# Fitting a helical minibinder to a SnoaL-like domain

A protein surface rich in aromatic and aliphatic side chains poses a problem of fit. A binder has to cover those groups and displace their water, without crowding them or burying a polar atom that has no hydrogen-bond partner. The target here, a SnoaL-like domain-containing protein from Elstera, offers such a surface, much of it on loops. All structures and changes in binding below are computed, with nothing measured in the lab.

Target sequence: MTSVPPIDPFQRYLENLTAETVPHLAELVAGDVRFIDPFHDVSGIAATERVFAAIFVSLKNVRFTVIDKAWSGNAWYLRWRFEAERPQGGQILAFDGMSELYFDADNRVRLYRDHWDAATGFYEKLPVLGWVLRLLRRKIASAA

Starting binder: QSQFERNALAVVVAAKAEVEAAKKDGGSDEEEIKKLEEIVKKMVKAIDDGDGNKVLQLFFELI

The predicted pose of the binder on its target:
């Protein structure tokens, strides 16, 4: 009998994720889990936990909010919003993404692929490029 | 060439553009330009090391 793997524990993990709860990932993933996102392709629980832990070194007030979820017959897909702040405070970093999760026979995630495009949104937040774009707008507005 | 390498190189290209734009501004603080150049140098090293965590950390320092 083939059953849908339970997704609620993974959703709760994401939505309640803090620096202190990162290691609870080990309860949800296979020992040889492969984690892939735009900047990582790593294997094993320890390497994957290091990716998640690094988020909290780099950012504060980190929050994932699951917006929607769907079982495809092969994988769970969770659409989420990521929000965080830079360590010095100020501008909020926010973007949407999707986790594509394949489970093993023990209902542990063996392939964990995150899809998000922070690079496109990040260019507009760069301090000098943003300043140049504002300067160009002022020159255009003042031209006779 | 991996997805990491493509995405990280795109970030480095954007960071280098920031440095060049700051230099051409003429009014930018020389110390600030030096900090930006160090960040780009560290990004290139992180890509060579395959260190996606470091690439992202350095990018967040730019924004």
């Amino acid at each position: 009998m083939t059953s849908v793997p339970p997704i609620d524990p993974f959703q709760r993990y994401l939505e309640n994720l803090t620096a202190e709860t990162v290691p609870h990932l080990a309860e949800l993933v296979a020992g040889d889990v492969r984690f892939i996102d735009p900047f990582h392709d790593v294997s094993g629980i320890a390497a994957t936990e290091r990716v998640f832990a690094a988020i909290f070194v780099s950012l504060k007030n980190v929050r994932f909010t699951v917006i929607d979820k769907a079982w495809s017959g092969n994988a769970w897909y969770l659409r989420w919003r990521f929000e965080a702040e830079r360590p010095q405070g100020g501008q909020i970093l926010a973007f949407d993404g999707m986790s594509e999760l394949y489970f093993d026979a023990d209902n542990r995630v063996r392939l964990y692929r995150d899809h998000w495009d922070a690079a496109t949104g990040f260019y507009e937040k760069l301090p000098v490029l943003g300043w140049v774009l504002r300067l160009l707008r002022r020159k255009i507005a003042s031209a006779a | 060439q991996s997805q990491f390498e493509r995405n990280a190189l795109a970030v480095v290209v954007a960071a280098k553009a920031e440095v060049e734009a700051a230099k051409k501004d003429g009014g930018s603080d020389e110390e600030e330009i030096k900090k930006l150049e160090e960040i780009v140098k560290k990004m290139v090293k992180a890509i060579d090391d395959g260190d996606g965590n470091k690439v992202l950390q350095l990018f967040f320092e730019l924004i």

The binder has 63 residues in three helices and meets the target mainly through the first and third. Each step mutates the incumbent, the best design so far, and is judged against it.

## Step 1: Phe4→Pro, Lys35→Arg, Glu61→Gln

Assuming the binder acquires Phe4→Pro, Lys35→Arg and Glu61→Gln, the complex is predicted to be less stable. Early in helix 1, Pro4 keeps the contact with target Phe39 and adds target His40. Arg35 in helix 2 has no steady partner, and Gln61 in helix 3 only grazes target Gln88. Elsewhere, hydrogen bonds from binder Gln3 to target Asp37 and from the binder's Asn53 backbone to target His40 disappear. These losses may matter, but no single mutation can be blamed, and the starting design stays.

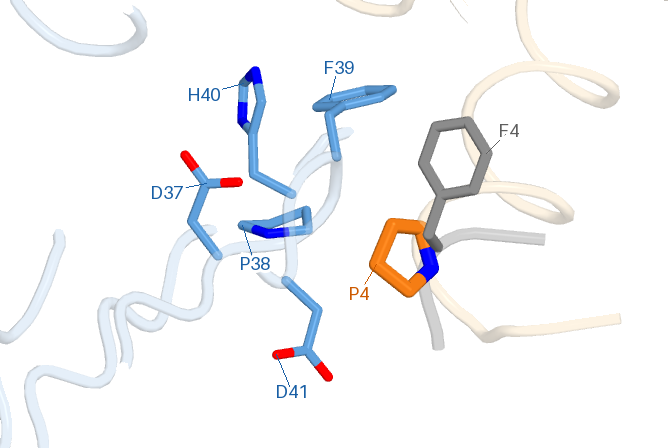
Phe4→Pro near target Pro38, Phe39 and His40, with the old side chain gray, the new one orange and target residues blue. Each close-up shows one of several predicted models, with close polar atoms joined by dashes; the description keeps to bonds found in a majority of the models.

## Step 2: Ala14→Leu

The Ala14→Leu variant is expected to keep about the incumbent's affinity. This helix 1 position rests against target Tyr123 with either side chain, and binder Phe59 now touches that tyrosine too. The larger leucine finds no new partner in this pose, which may be why it adds little. It is not kept.

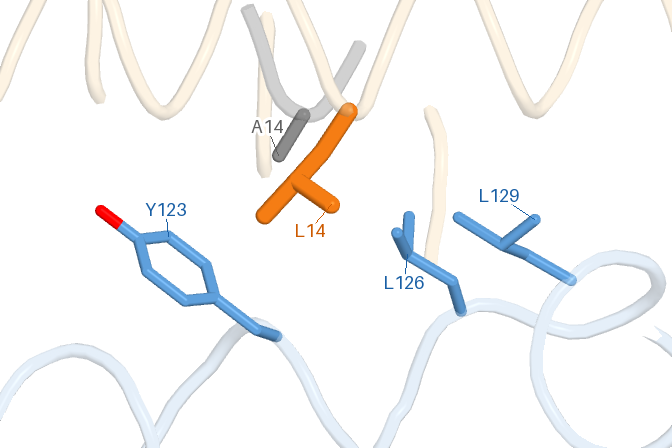
Ala14→Leu with target Tyr123, Leu126 and Leu129.

## Step 3: Gln3→Ser, Ala10→Met, Leu56→Glu

A quick pass on Gln3→Ser, Ala10→Met and Leu56→Glu predicts that they hurt binding. The variant cannot be placed reliably, so only the old contacts offer clues. Binder Gln3 hydrogen-bonds to the backbone of target Asp37, Ala10 skims target Tyr123, and Leu56 in helix 3 lies against target Phe39. A carboxylate beside that ring is a plausible cost, though it is not tested alone. The incumbent stands.

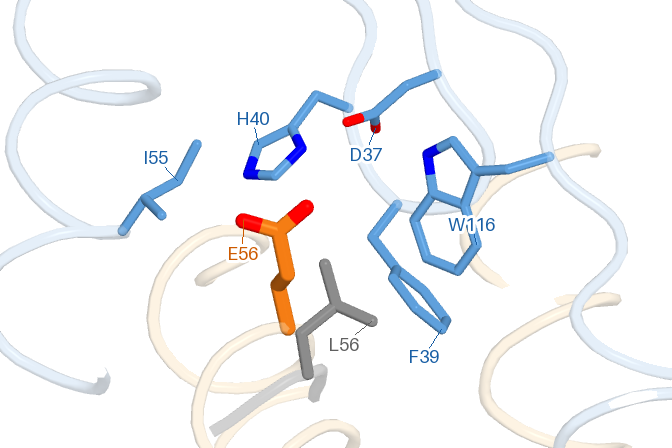
Leu56→Glu with target Phe39, His40, Ile55 and Trp116.

## Step 4: Asn7→Val, Ala14→Phe, Phe60→Asp

The Asn7→Val, Ala14→Phe, Phe60→Asp variant is a much weaker predicted binder than the incumbent. No dependable pose emerges. Valine cannot make the side-chain hydrogen bond from binder Asn7 to the target's Pro38 backbone, and aspartate puts a charge where Phe60, in helix 3, meets target Leu59, Leu93 and Phe122. Either could be costly, as could the bulk of binder Phe14. All are discarded.

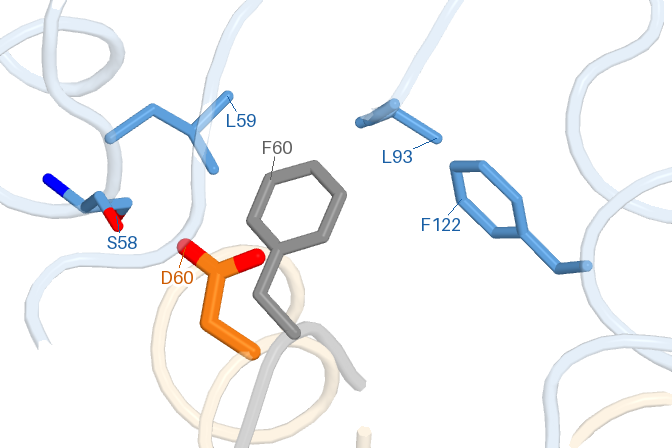
Phe60→Asp, with the variant laid onto the earlier pose beside target Ser58, Leu59, Leu93 and Phe122.

## Step 5: Glu61→Gln

Introducing Glu61→Gln leaves predicted affinity essentially unchanged. Neither side chain holds a steady contact, although neighboring binder Leu62 slips off target Leu126. The loss in step 1 therefore probably involves the other mutations or their combination. The starting design remains the incumbent.

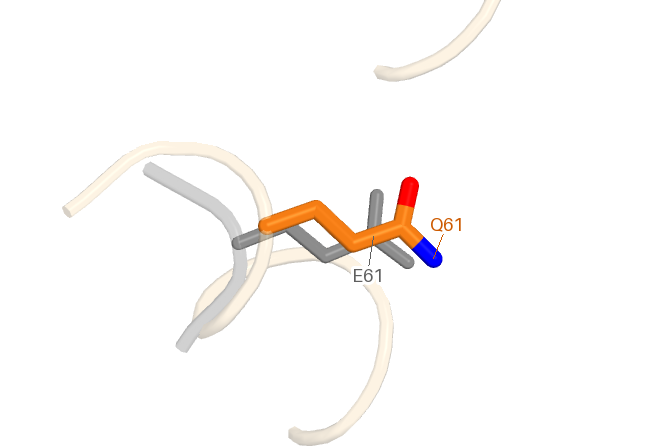
Glu61→Gln, with no target residue close enough to draw.

## Step 6: Glu18→Asn, Ala21→Glu, Ile63→Ala

With Glu18→Asn, Ala21→Glu and Ile63→Ala, the modelled complex is far more stable. In helix 1, Asn18 still touches target Leu126 but gives up the glutamate's hydrogen bonds to the backbone of target Val128 and Leu129. Binder position 21 leaves target Val128. At the binder's C-terminus, Ala63 loses the isoleucine's packing yet keeps a backbone hydrogen bond to target Arg86.

The pose also shifts, bringing binder Val11 against target Ala118, Ala119 and Phe122. Giving up peripheral contacts may let the helices seat better, but the credit belongs to the set. This variant becomes the incumbent.

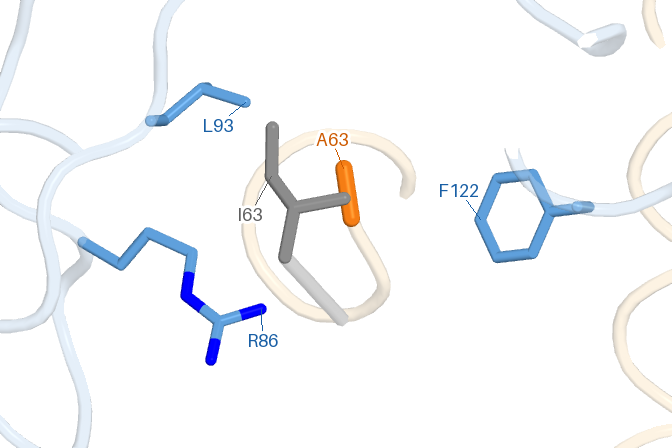
Ile63→Ala, with the old binder laid onto the new pose beside target Arg86, Leu93 and Phe122.

## Step 7: Ala14→Leu, Phe59→Trp

The Ala14→Leu, Phe59→Trp variant is predicted to gain affinity. In the shifted pose, Leu14 adds target Ala119 and Leu126 to the alanine's partners, target Phe122 and Tyr123. In helix 3, Trp59 keeps the phenylalanine's contacts with target Phe39, Trp116, Ala118 and Phe122, reaches target Phe95, and hydrogen-bonds to the target's Ala118 backbone.

Tryptophan suits such a spot, offering a broad ring and an NH donor that phenylalanine lacks. Leucine was neutral in step 2, but in a different pose, so its share here is unknown. Both mutations carry forward.

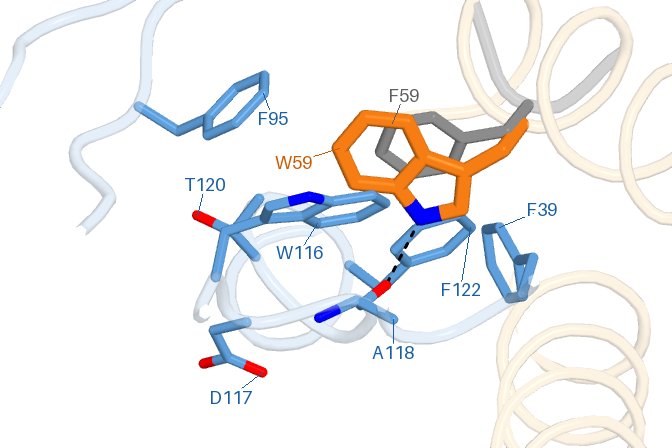
Phe59→Trp with target Phe39, Phe95, Trp116, Ala118 and Phe122.

## Step 8: Phe4→Pro

On its own, Phe4→Pro seems to help binding in the prediction. Pro4 again touches both target Phe39 and His40, while binder Gln3 loses its hydrogen bond to target Asp37. Proline is often tolerated in a helix's first turn, and its compact ring may suit this edge of the site. Unlike in step 1, the binder's Asn53 backbone bond survives, though both the background and the accompanying mutations differ. Pro4 joins the incumbent.

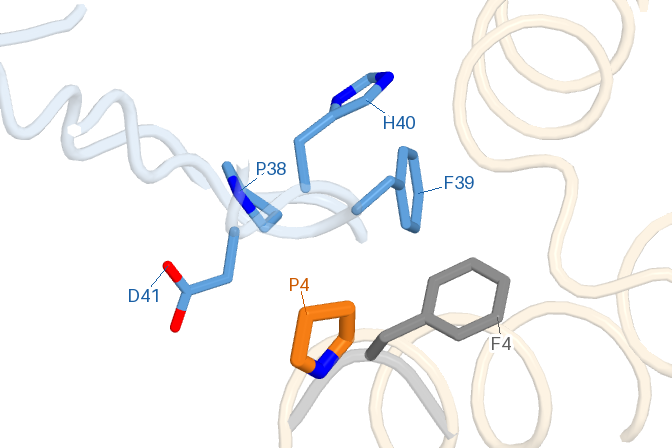
Phe4→Pro with target Pro38, Phe39, His40 and Asp41.

## Step 9: Gly52→Ala, Leu56→Val, Glu61→Asp

The Gly52→Ala, Leu56→Val, Glu61→Asp variant binds far more weakly than the incumbent in the model. Ala52 presses on target His40, and the backbone hydrogen bonds from binder positions 52 and 53 to that histidine vanish. The shorter Val56 no longer reaches target Trp116, while Asp61 merely brushes target Arg86. The added methyl may disturb the close approach at the start of helix 3, and the lost packing may compound it. None is kept.

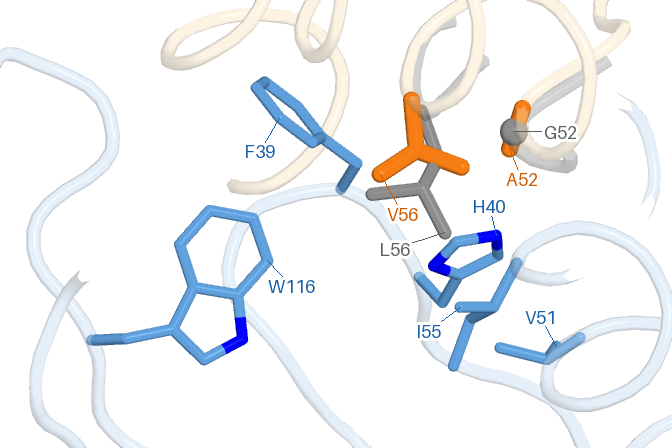
Leu56→Val and Gly52→Ala with target Phe39, His40 and Trp116.

## Step 10: Val11→Glu, Leu14→Gln, Phe60→Leu

Introducing Val11→Glu, Leu14→Gln and Phe60→Leu sharply lowers predicted affinity, and the variant has no trustworthy pose. In the incumbent, Val11 and Leu14 cover target Phe39, Ala118, Ala119 and Phe122 between them, while Phe60 meets target Ile55, Leu59 and Leu93. Making the helix 1 face polar probably costs much of that burial, though the leucine may contribute. The incumbent holds.

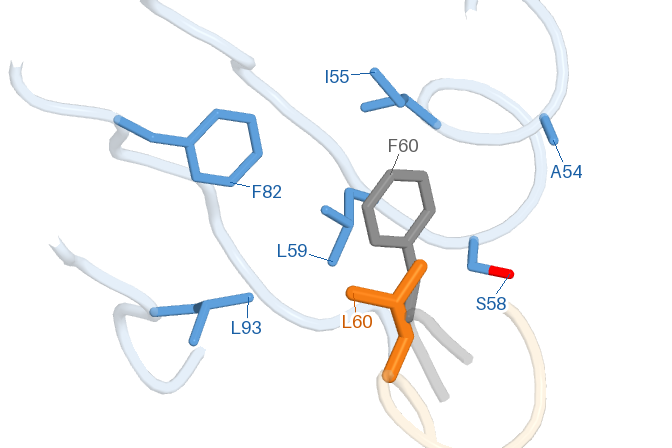
Phe60→Leu with target Ile55, Leu59, Phe82 and Leu93.

## Step 11: Trp59→Ser, Glu61→Gln

If the binder takes on Trp59→Ser and Glu61→Gln, the complex is expected to be much less stable. Ser59 retains only target Phe39, losing target Phe95, Trp116 and Ala118 along with the hydrogen bond. Binder Val11 and Leu14 shed contacts too. Gln61 barely reaches target Arg86 and was neutral in the starting design, so the missing indole is the likely cause. The pair is rejected.

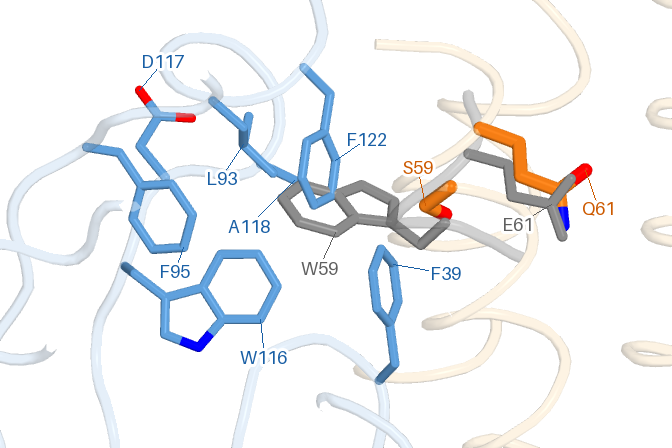
Trp59→Ser and Glu61→Gln, with target Phe39, Phe95, Trp116 and Ala118.

## Step 12: Glu21→Trp, Gly52→His, Asn53→Met

The Glu21→Trp, Gly52→His, Asn53→Met variant is predicted to lose much of its affinity. Its placement is uncertain. In the incumbent, Glu21 touches target Pro127, and Gly52 and Asn53 hydrogen-bond to target His40. Histidine adds bulk at that close approach and methionine removes the asparagine's amide, so damage there is plausible but unproven. The incumbent is retained.

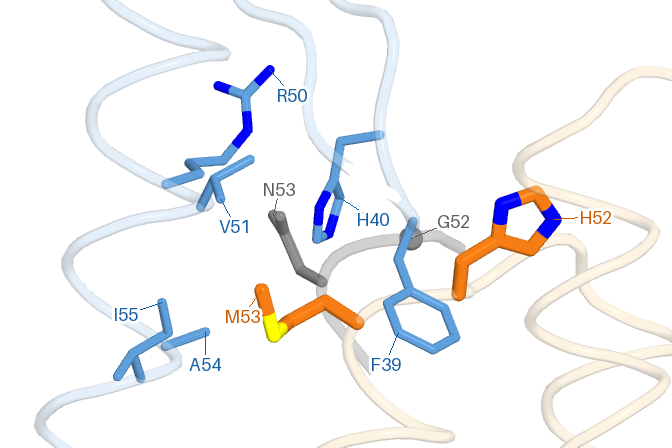
Asn53→Met and Gly52→His with target His40, Arg50, Val51 and Ala54.

## Step 13: Gln3→Leu, Ala17→Asn, Val55→Asp

Together, Gln3→Leu, Ala17→Asn and Val55→Asp seem to hurt modelled binding badly. Leu3, like the glutamine, hardly touches target Pro38, and Asn17 in helix 1 gains a hydrogen bond to the backbone of target Lys125. In helix 3, Asp55 takes the valine's place against target Phe39. The contacts alone do not explain the drop, but stripping water from a carboxylate beside that ring could outweigh the new bond. The set is dropped.

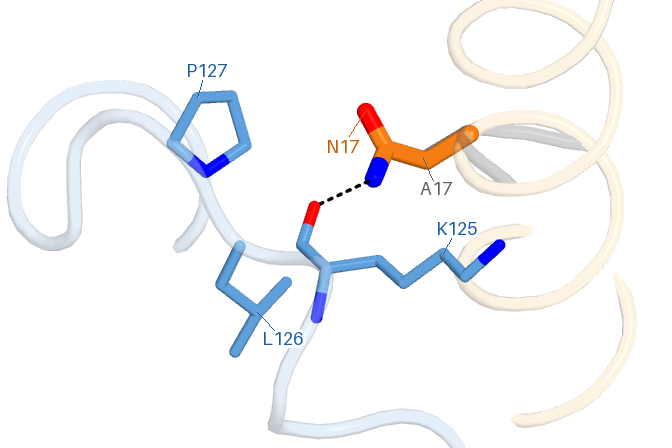
Ala17→Asn, with the old binder laid onto the new pose beside target Lys125, Leu126 and Pro127.

## Step 14: Val11→Tyr

The Val11→Tyr variant is a far weaker predicted binder than the incumbent. Tyr11 keeps the valine's partners and adds target Ala119 and Tyr123. However, binder Leu14 loses target Ala119 and Phe122, and binder Asn18 leaves target Lys125. The large ring seems to prop helix 1 out of its seat, so one residue touching more of the target need not improve the fit. Valine stays.

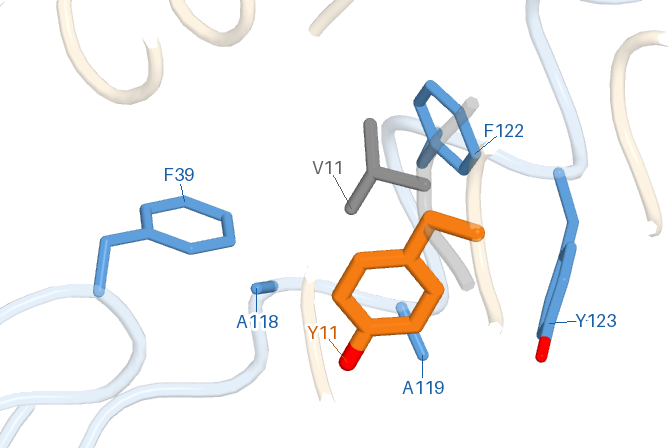
Val11→Tyr with target Phe39, Ala118, Ala119, Phe122 and Tyr123.

## Step 15: Phe60→Leu, Ala63→Gly

Introducing Phe60→Leu and Ala63→Gly greatly reduces computed affinity. Leu60 keeps the phenylalanine's partners and adds target Phe82, both positions retain backbone hydrogen bonds to target Arg86, and binder Gln57 leaves target Ala54. These small changes do not account for so large a loss. Leucine may fill the space less well, or glycine may loosen the binder's end. Neither is adopted.

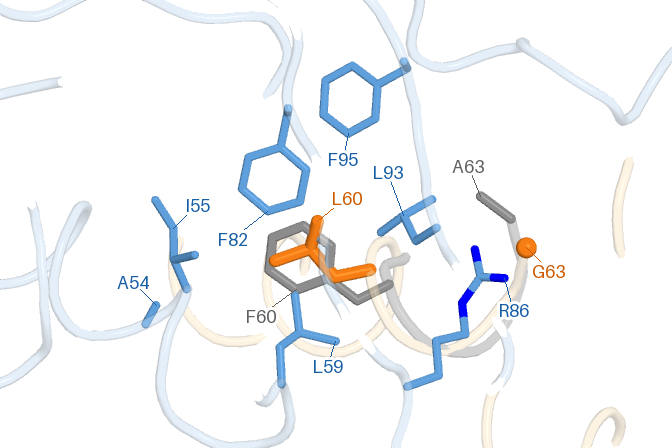
Phe60→Leu and Ala63→Gly with target Ile55, Leu59, Phe82, Arg86 and Leu93.

## Step 16: Pro4→Ala, Lys35→His, Leu62→Met

Assuming Pro4→Ala, Lys35→His and Leu62→Met, the predicted complex is far less stable, with no well-defined pose. Each mutation alters an existing contact: binder Pro4 with target Phe39 and His40, binder Lys35 with target Gln88 through a hydrogen bond, and binder Leu62 with target Phe122. Their effects cannot be separated, and the incumbent stays.

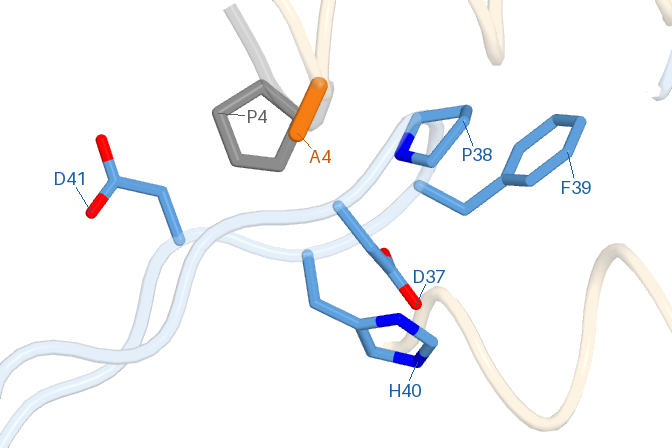
Pro4→Ala with target Pro38, Phe39, His40 and Asp41.

## Step 17: Asn18→Gln, Gly52→Ala, Phe60→Leu

The Asn18→Gln, Gly52→Ala, Phe60→Leu variant is expected to lose a great deal of affinity. It cannot be positioned with confidence. Gln18 lengthens a side chain that rests on target Lys125, while the other mutations disturb the approach to target His40 and the packing on target Ile55, Leu59 and Leu93. Both Ala52 and Leu60 appear in earlier losses, which makes them suspects, though neither is ever tested alone. The variant is set aside.

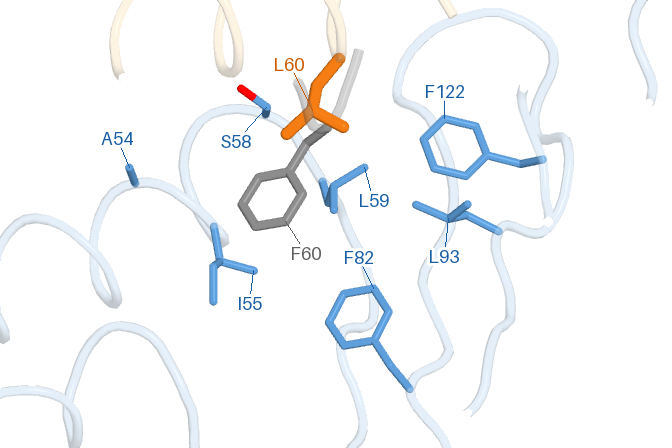
Phe60→Leu with target Ile55, Leu59, Phe82 and Leu93.

## The resulting design

The best design overall comes from step 8 and carries Phe4→Pro, Ala14→Leu, Glu18→Asn, Ala21→Glu, Phe59→Trp and Ile63→Ala. It is predicted to bind far better than the starting design, with a confidently modelled interface.

Final binder: QSQPERNALAVVVLAKANVEEAKKDGGSDEEEIKKLEEIVKKMVKAIDDGDGNKVLQLWFELA

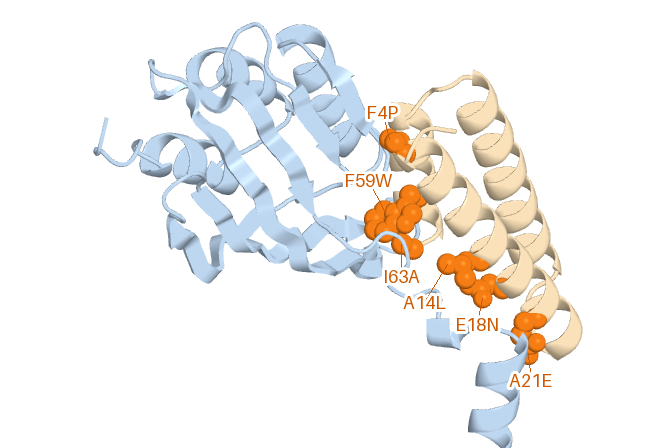
The final complex, with the target pale blue, the binder pale orange and side chains that differ from the start as orange spheres.

## What this target wants

The predictions favor a nonpolar core on helix 3. Tryptophan at binder position 59 spans target Phe39, Phe95 and Trp116 and hydrogen-bonds to the target's Ala118 backbone. Phenylalanine at binder 60 covers target Ile55, Leu59 and Leu93, while binder Val55 and Leu56 lie against target Phe39. On helix 1, they favor a compact valine at 11 and leucine at 14 against target Phe122 and nearby alanines, with proline at 4 in the shifted pose.

Around this core, the favored design keeps hydrogen bonds from binder Gly52 and Asn53 to target His40, from binder Asn7 to the target's Pro38 backbone, and from the binder's backbone at 60 and 63 to target Arg86. Binder Asn18, Glu21 and Ala63 are supported only as a group.

The clearest things to avoid are tyrosine at binder position 11 and the loss of the ring at 59. On evidence from combined mutations, the predictions also disfavor acidic residues at binder 11, 55, 56 and 60, a side chain at 52, and leucine in place of Phe60.